Nanobody mutations at a lysine-rich site on MIF from Geotoga petraea

A tyrosine that directly follows a lysine-rich loop segment is the most distinctive feature of this site, offering a binder an aromatic surface in the middle of positive charge. The target is macrophage migration inhibitory factor (MIF) from Geotoga petraea, and the binder is a nanobody. Nothing here was tested at the bench: the structures and the effects on binding are all computed.

Target sequence: MPYINLKGFEEDKAISEKIVSKISEITEKPKKYIMFSNEENKISFNNKSGYLLEYRQIGELEYDKKLKIVKEITKILQEKNIHPEDIYFIFDFYPRENWGWNNKLFG

Starting nanobody sequence: QVQLQESGGGLVQAGGSLRLSCAASGNSLDEYDFGWYRQAPGKEREFVAGIDDDDTNYADSVKGRFTISRDNAKNTVYLQMNSLKPEDTAVYYCAAYDVMKDRPYWGQGTQVTVSS

A model of the two together, with the target as the first chain:
Amino acid sequence: MPYINLKGFEEDKAISEKIVSKISEITEKPKKYIMFSNEENKISFNNKSGYLLEYRQIGELEYDKKLKIVKEITKILQEKNIHPEDIYFIFDFYPRENWGWNNKLFG
Amino acid sequence: QVQLQESGGGLVQAGGSLRLSCAASGNSLDEYDFGWYRQAPGKEREFVAGIDDDDTNYADSVKGRFTISRDNAKNTVYLQMNSLKPEDTAVYYCAAYDVMKDRPYWGQGTQVTVSS
Repeated sequence: MPYINLKGFEEDKAISEKIVSKISEITEKPKKYIMFSNEENKISFNNKSGYLLEYRQIGELEYDKKLKIVKEITKILQEKNIHPEDIYFIFDFYPRENWGWNNKLFG
Repeated sequence: QVQLQESGGGLVQAGGSLRLSCAASGNSLDEYDFGWYRQAPGKEREFVAGIDDDDTNYADSVKGRFTISRDNAKNTVYLQMNSLKPEDTAVYYCAAYDVMKDRPYWGQGTQVTVSS
């Protein structure tokens, strides 16, 4: 169950749906099990403001899939005139025992 | 572990119809969400349709033409494909998503070829 959090961006259903659909395509996981949240506060770095996409899931992703996520989401955000140099990505991966849903742990 | 067997593929003329079947067997089949994916030569596998109880979801390219359904008594998932186009030519895969393992399980696939 991937979890995506986008910081620095006002809620936009069209954008969130594009992001979720692209993640579903890349990971081959059903859209209904992809969580998306949005935070309006931008990140600050080196006297600049930026956008952060946090991606979390159970297990690992291959380097090529991570890179594809970075490139495709950057394209989606560029539709809002956001320059790629202002977009940051963090990937976090968890063992099953650190992930819970439906009154259970996965592991 | 779930095992999936697709059937019903074949050659059909554009505008025709086919019905694909996916027979599922294994433990705890109620814990799986089922769906259909397809892969055309040289392309990545893409989502076609999914079903969770009575809730269905479709790729935009097939909405209004394809219908997914499930027969719980037979543990079989169906894909009714109407108004077929040459662009629908692909290997069609049945998928069972195991929520607890957070991954899909795949059948062997069935070829659908739509000629003009």

Residues are numbered sequentially along each chain, so antibody numbering schemes do not apply. The tyrosine is the target's Tyr33, preceded by Lys29, Pro30, Lys31 and Lys32. Nearby lie the target's Met1, Ile58, Arg96, Trp101 and Phe106. In the starting model, the binder brings Asp33 from CDR1, Asp52 from CDR2 and a run of CDR3 residues from Tyr97 to Asp102. Its framework adds Glu44, paired with the target's Lys68, and Arg45, paired with the target's Glu28. Each design below is compared with the parent sequence, meaning the best design up to that point.

1. The first design carries two CDR3 mutations, Tyr97→Lys and Asp102→Trp. In the parent sequence, Tyr97 packs against the target's Lys29, Pro30 and Tyr33, while Asp102 forms a salt bridge with Lys29 and hydrogen-bonds to the backbone of Met1. Entry for the double variant: predicted to be an impaired binder. The parent sequence stays. The model does not settle on a reliable placement, so the new contacts are unknown. A likely reason is charge, since a lysine is added and an aspartate removed beside a target rich in lysine.

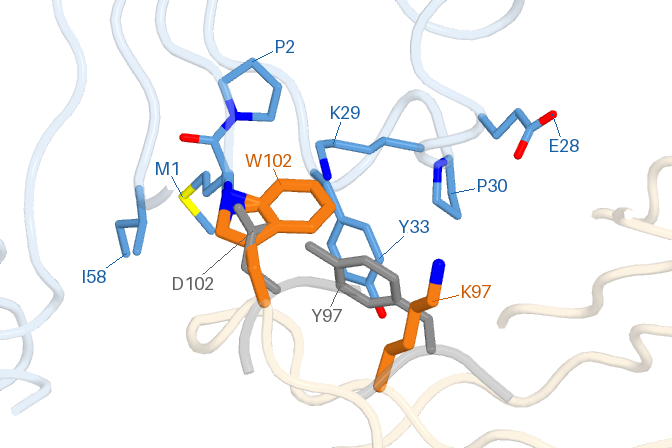
Close-up of Tyr97→Lys and Asp102→Trp, with the old side chains gray, the new ones orange and target residues including Lys29, Pro30 and Tyr33 blue. The close-ups each come from a single predicted structure, whose polar contacts are dashed; the text counts only contacts that most of the models share.

2. The next design combines Asp33→Glu in CDR1 with Asp102→Tyr in CDR3. Asp33 forms a salt bridge with the target's Lys32 and both hydrogen-bonds to and packs on Tyr33; Asp102 holds Lys29 and Met1 as before. It would seem that the pair leaves predicted affinity for the target lower, and the parent sequence is kept. No dependable binding arrangement emerges. Glu33 keeps its negative charge, whereas Tyr102 gives one up near Lys29, which may matter, though the two mutations are not separated.

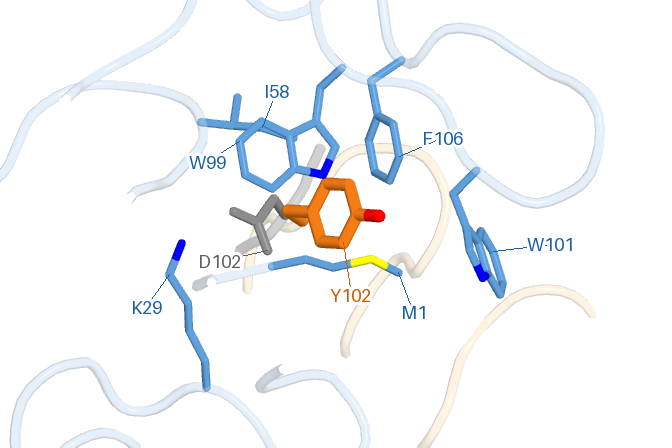
Close-up of Asp102→Tyr, laid onto the earlier design's pose, with the target's Met1, Lys29, Ile58 and Phe106.

3. Here two neighbouring CDR3 side chains are trimmed, Val99→Ala and Met100→Ser. Val99 packs on the target's Tyr33 and Trp101; Met100 packs on Phe106, and its backbone hydrogen-bonds to Arg96. The binder is altered by both mutations, and its modelled grip on the target is thereby tightened. This design becomes the parent sequence. Ala99 keeps both of its neighbours, while Ser100 makes only slight contact with Trp101 and Phe106. Asp102 now packs on Phe106, but Asp33 loses its salt bridge with Lys32, and the binder's Arg103 sits close to the target's like-charged Arg96. Smaller side chains may let the loop settle differently; which mutation helps is unresolved.

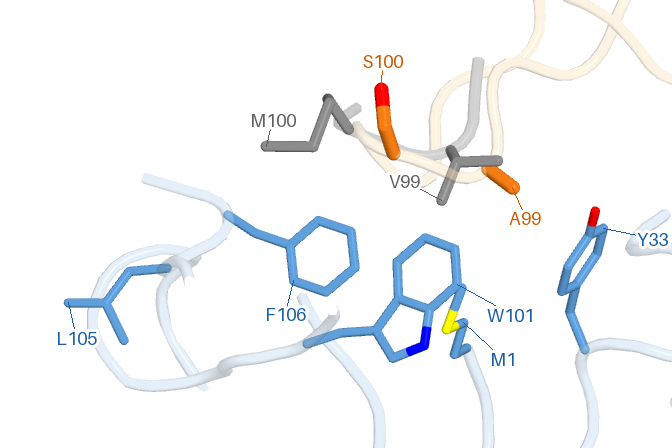
Close-up of Val99→Ala and Met100→Ser, with the target's Tyr33, Trp101 and Phe106.

4. This design has a single CDR1 mutation, Asp33→Arg. In the parent sequence, Asp33 hydrogen-bonds to the target's Tyr33 and packs on it. Entry for this variant: an impaired binder, by prediction. The parent sequence stands. Arg33 still hydrogen-bonds to Tyr33 and packs on it, so the listed contacts do not account for the loss. Charge is the plausible reason, as an arginine replaces an aspartate near the target's lysines.

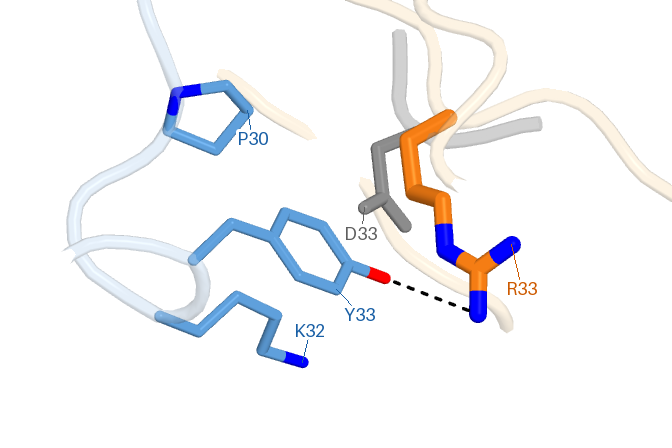
Close-up of Asp33→Arg, with the target's Pro30, Lys32 and Tyr33.

5. Tyr97→Ser, in CDR3, is made alone. Tyr97 packs on the target's Pro30 and Tyr33. It would seem that this mutation leaves predicted affinity for the target much lower, so the parent sequence is retained. The modelled complex no longer has a trustworthy position. Serine is small and lacks the aromatic ring, which probably leaves Pro30 and Tyr33 poorly covered.

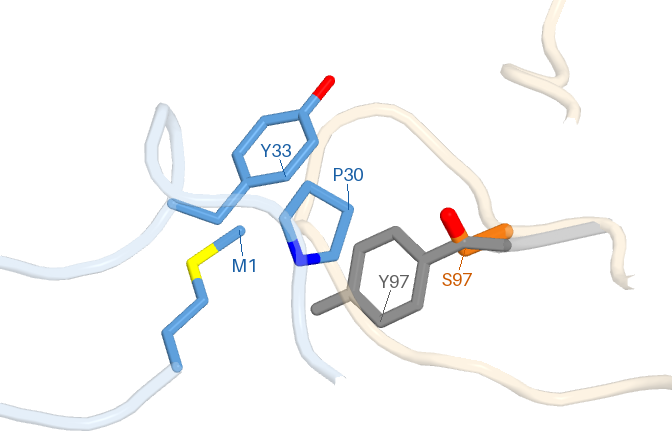
Close-up of Tyr97→Ser, laid onto the earlier design's pose, with the target's Met1, Pro30 and Tyr33.

6. Asp52→Asn in CDR2 is paired with Ser100→Leu in CDR3. Asp52 packs on the target's Lys32 and forms a salt bridge with it; Ser100 has only light contact with Trp101 and Phe106. The binder is altered by both mutations, and its computed grip on the target is greatly loosened. The parent sequence carries on. How the new side chains would sit cannot be read from the model. Asparagine cannot replace the charge pairing with Lys32, a likely contributor, but Leu100 may share the blame.

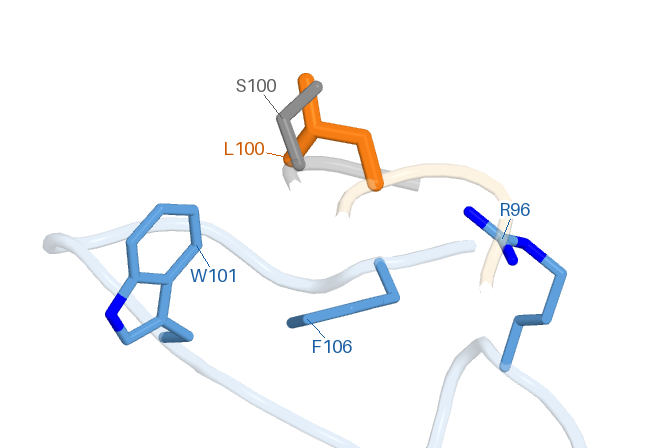
Close-up of Ser100→Leu, with the target's Arg96, Trp101 and Phe106.

7. Arg103→Asp reverses a charge in CDR3, where the binder's Arg103 lies near the target's Arg96. Entry for this variant: predicted to be an impaired binder. The parent sequence remains in place. Asp103 only grazes Lys29. Tyr97 gains a hydrogen bond to the backbone of Glu28, and Ser100 gains contacts with Arg96 and Phe106. In exchange, Ala99 no longer packs on Tyr33, the backbone of Lys101 loses its hydrogen bond to Arg96, and Asp102 loses Met1. Those losses may outweigh the relief of like charges.

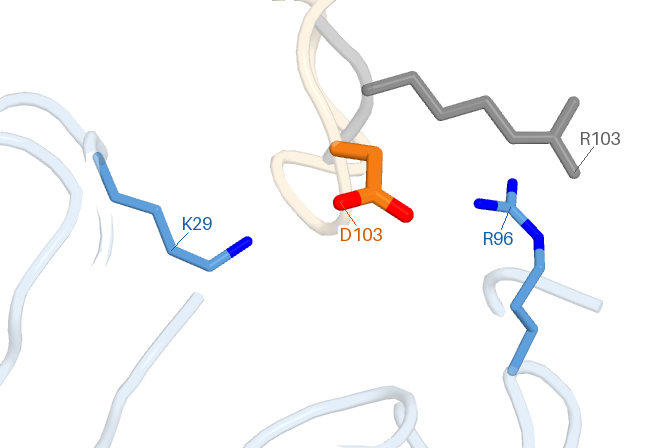
Close-up of Arg103→Asp, with the target's Lys29 and Arg96.

8. Two CDR3 mutations come together, Tyr97→Thr and Asp102→Asn. Tyr97 packs on the target's Pro30 and Tyr33. Asp102 bonds to Lys29 and the Met1 backbone, and packs on Ile58 and Phe106. It would seem that the pair leaves affinity for the target far lower, as modelled, and the parent sequence is not replaced. The new interface is too uncertain to describe. One mutation removes an aromatic ring and the other a negative charge, and either loss could contribute.

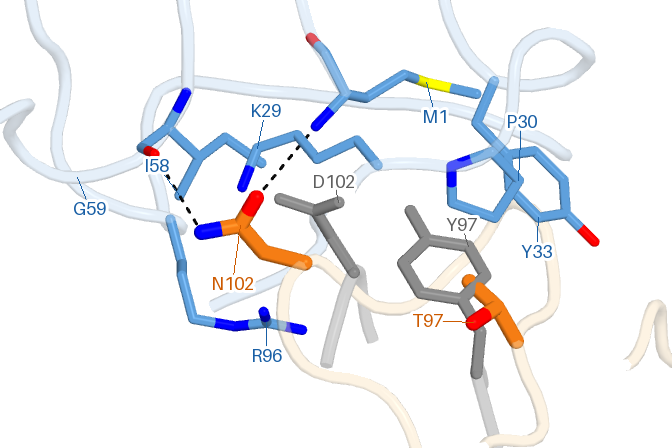
Close-up of Tyr97→Thr and Asp102→Asn, with the target's Met1, Lys29, Pro30, Tyr33 and Ile58.

9. This design joins Ala99→Ser to Arg103→Tyr, both in CDR3. Ala99 packs on the target's Tyr33 and Trp101, and Arg103 sits near Arg96. The binder is altered by both mutations, and its grip on the target is expected to be much looser. The parent sequence is kept. No clear placement is available to explain the result. Serine is more polar than alanine against two aromatic residues, which may hurt, but the effect of Tyr103 is not separated.

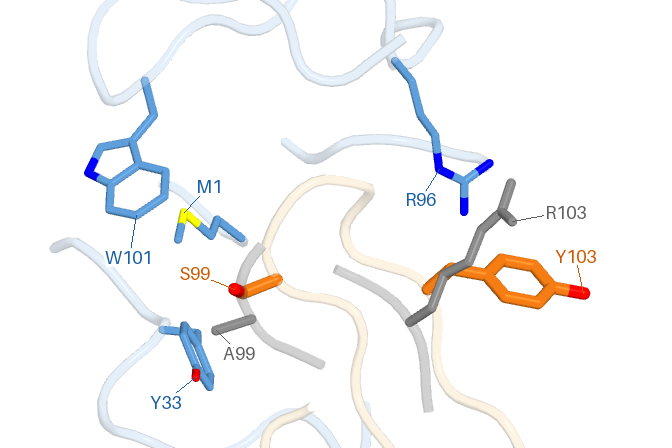
Close-up of Ala99→Ser and Arg103→Tyr, with the target's Tyr33, Arg96 and Trp101.

10. Tyr97→Phe and Ser100→Val are made together in CDR3. Tyr97 packs on the target's Pro30 and Tyr33; Ser100 lightly meets Trp101 and Phe106. Entry for the double variant: a severely impaired binder, by prediction. The parent sequence persists. The model offers no firm view of the new contacts, and they cannot explain the result. Phe97 keeps the aromatic ring, so Val100 is open to suspicion, but this design does not isolate it.

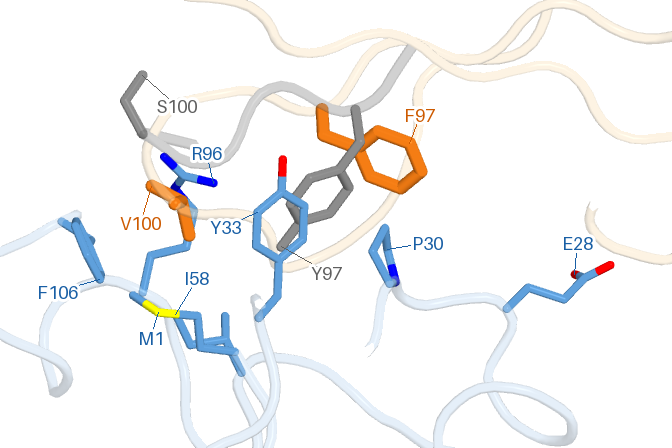
Close-up of Tyr97→Phe and Ser100→Val, with the target's Pro30, Tyr33, Arg96 and Phe106.

11. Tyr97→Phe returns, now with Asp102→Ala. The parent Tyr97 packs on the target's Pro30 and Tyr33, and Asp102 engages Lys29, Met1, Ile58 and Phe106. It would seem that the pair leaves predicted affinity for the target about where it was, so the parent sequence is not displaced. The binder shifts its pose. Phe97 keeps its packing, the backbone of Ala102 hydrogen-bonds to Lys29, and Asp33 regains its salt bridge with Lys32. That regained charge pairing may offset the one lost at position 102.

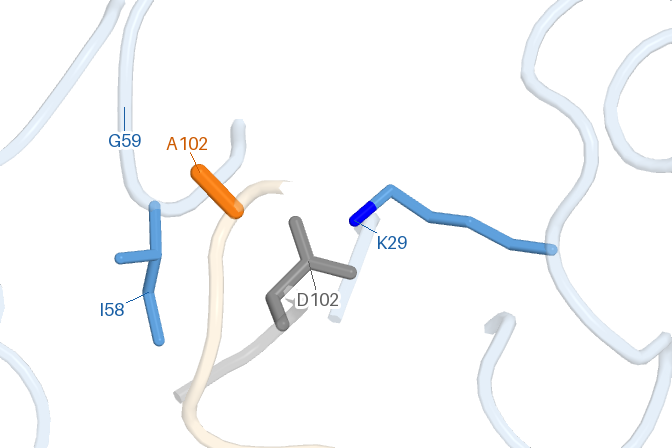
Close-up of Asp102→Ala, with the old binder laid onto the new pose and the target's Lys29, Ile58 and Gly59.

12. Tyr97→His and Asp102→Ser change the same two CDR3 positions, with the same parent contacts: Pro30 and Tyr33 for Tyr97, and chiefly Lys29 and Met1 for Asp102. The binder is altered by both mutations, and its predicted grip on the target is loosened. The parent sequence continues. The resulting arrangement is not resolved with any assurance. Histidine is still aromatic, but serine has no charge to pair with Lys29, a possible reason for the loss.

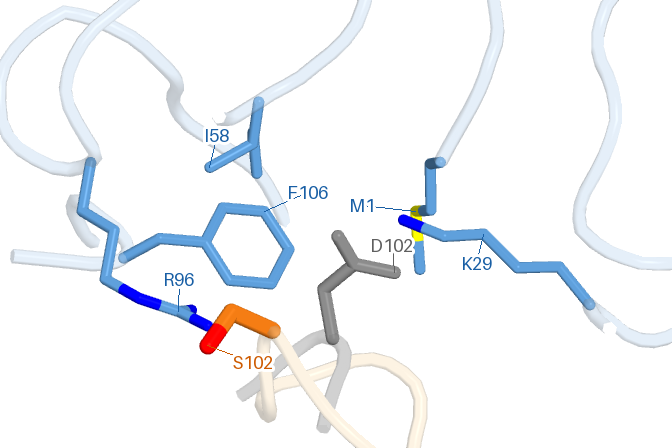
Close-up of Asp102→Ser, laid onto the earlier design's pose, with the target's Met1, Lys29, Ile58 and Phe106.

13. Pro104→Thr lies at the end of CDR3, where Pro104 has no steady contact with the target. Entry for this variant: predicted to be an improved binder. It becomes the parent sequence. Thr104 makes only a faint contact with the target's Glu28, too little to explain the gain.

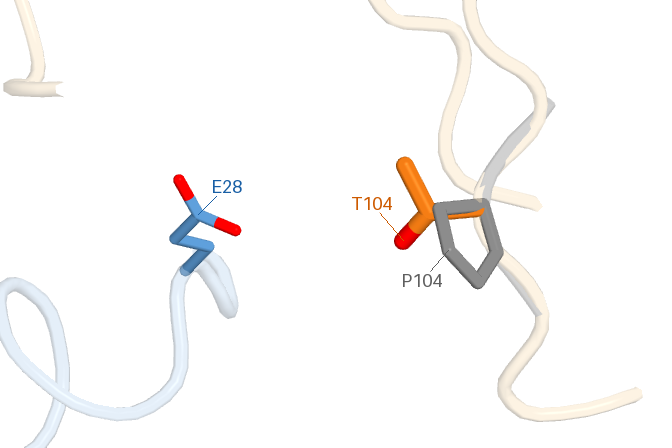
Close-up of Pro104→Thr, with the target's Glu28.

14. Asp33→Ala in CDR1 is combined with Tyr97→Phe in CDR3. Asp33 hydrogen-bonds to and packs on the target's Tyr33, and Tyr97 packs on Pro30 and Tyr33. It would seem that the pair leaves affinity about where it was, according to the model. The parent sequence is maintained. Ala33 touches Pro30 and Tyr33 only lightly, while Phe97 packs on Lys29, Pro30 and Tyr33. Asp52 gains a hydrogen bond to Tyr33, which may compensate for the one lost with Asp33.

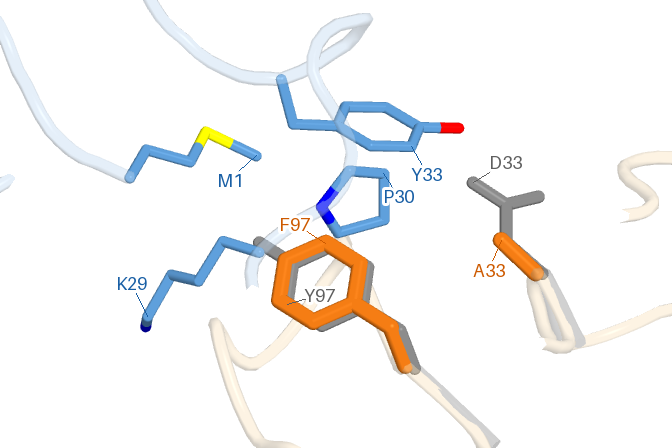
Close-up of Asp33→Ala and Tyr97→Phe, with the target's Lys29, Pro30 and Tyr33.

15. Asp33→Gln and Asp102→Asn neutralize two acids at once. Asp33 contacts the target's Tyr33; Asp102 pairs with Lys29 and also reaches Met1, Ile58, Arg96 and Phe106. The binder is altered by both mutations, and its grip on the target is, by prediction, greatly loosened. The parent sequence holds. The pose moves: Gln33 hydrogen-bonds to the target's Gln78, Asn102 contacts Glu85, and Asp52 no longer packs on Lys32. With two negative charges gone, the binder probably has less to hold it beside the lysines.

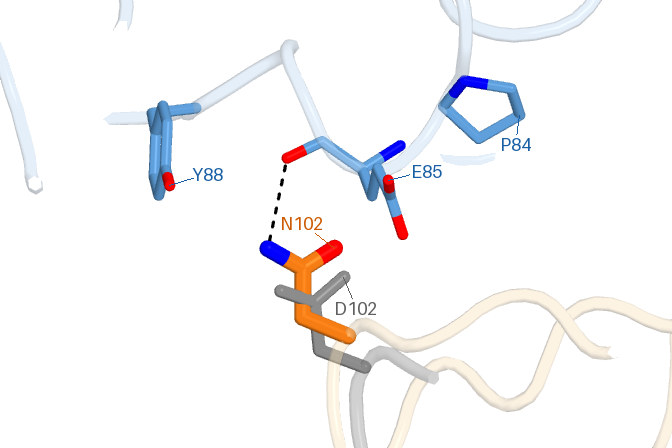
Close-up of Asp102→Asn, with the old binder laid onto the new pose and the target's Pro84, Glu85 and Tyr88.

16. Asp33→Ala is now paired with Arg103→Tyr. Asp33 hydrogen-bonds to and packs on the target's Tyr33, while Arg103 packs on the like-charged Arg96. Entry for the double variant: an improved binder, by prediction. It becomes the parent sequence. Ala33 packs on Pro30, Tyr103 just reaches Arg96, and Asp52 gains a hydrogen bond to Tyr33. Removing the like charge near Arg96 may help, but the two mutations are not tested apart.

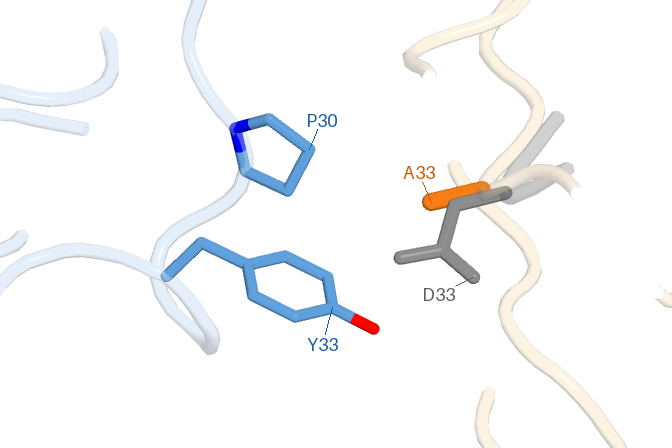
Close-up of Asp33→Ala, with the target's Pro30 and Tyr33.

17. Asp102→Glu and Thr104→Trp are both in CDR3. Asp102 pairs with the target's Lys29, hydrogen-bonds to the Met1 backbone and packs on Ile58 and Phe106; Thr104 faintly touches Glu28. It would seem that the pair leaves predicted affinity for the target far lower, and the parent sequence is unchanged. The new contacts cannot be assigned with confidence. Glu102 keeps the charge but is longer, and Trp104 is much bulkier, so size is a plausible problem at either position.

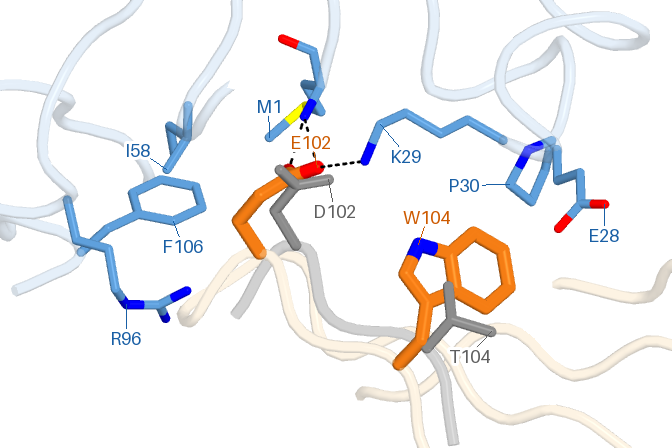
Close-up of Asp102→Glu and Thr104→Trp, with the target's Met1, Glu28, Lys29, Ile58 and Phe106.

The best design overall is the one from paragraph 16. It differs from the starting nanobody by Asp33→Ala, Val99→Ala, Met100→Ser, Arg103→Tyr and Pro104→Thr. It is predicted to bind far better than the start, although confidence in its modelled interface is only moderate.

Final nanobody sequence: QVQLQESGGGLVQAGGSLRLSCAASGNSLDEYAFGWYRQAPGKEREFVAGIDDDDTNYADSVKGRFTISRDNAKNTVYLQMNSLKPEDTAVYYCAAYDASKDYTYWGQGTQVTVSS

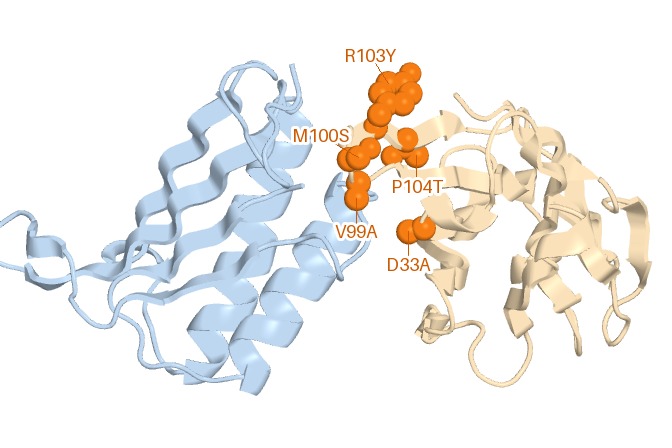
The whole final complex, with the target pale blue, the binder pale orange and the side chains that differ from the start shown as orange spheres.

What this target wants, as far as the predictions show, is an aromatic residue and well-placed acids. At binder position 97, they favor a tyrosine against the target's Pro30 and Tyr33. Serine alone is costly, while phenylalanine holds level in two of its three designs, so the ring seems to matter more than the hydroxyl.

At position 102, aspartate is the safest choice, reaching Lys29, Met1, Ile58 and Phe106. Tryptophan, tyrosine, asparagine, serine and even glutamate all appear in weaker designs, though always beside a second mutation. Alanine holds level only alongside Phe97 and with a shifted pose. Asp52 pairs with Lys32 and is worth keeping; its one replacement, asparagine, fares badly together with Leu100.

Position 33 does not need its acid. Alanine is tolerated in one pairing and present in the best design, whereas arginine alone is unfavorable. Small residues suit positions 99 and 100: alanine beside Tyr33 and Trp101, then serine. Leucine and valine at position 100 appear only in much weaker designs, each with another mutation.

At position 103, tyrosine is favored in the final combination but not beside Ser99, and aspartate is unfavorable. Threonine suits position 104, for reasons the contacts do not reveal, while tryptophan there is doubtful. The framework contacts with Glu28 and Lys68 were never varied, so keeping them is prudent rather than proven. Above all, the predictions advise against adding positive charge near the lysines or giving up the ring at position 97.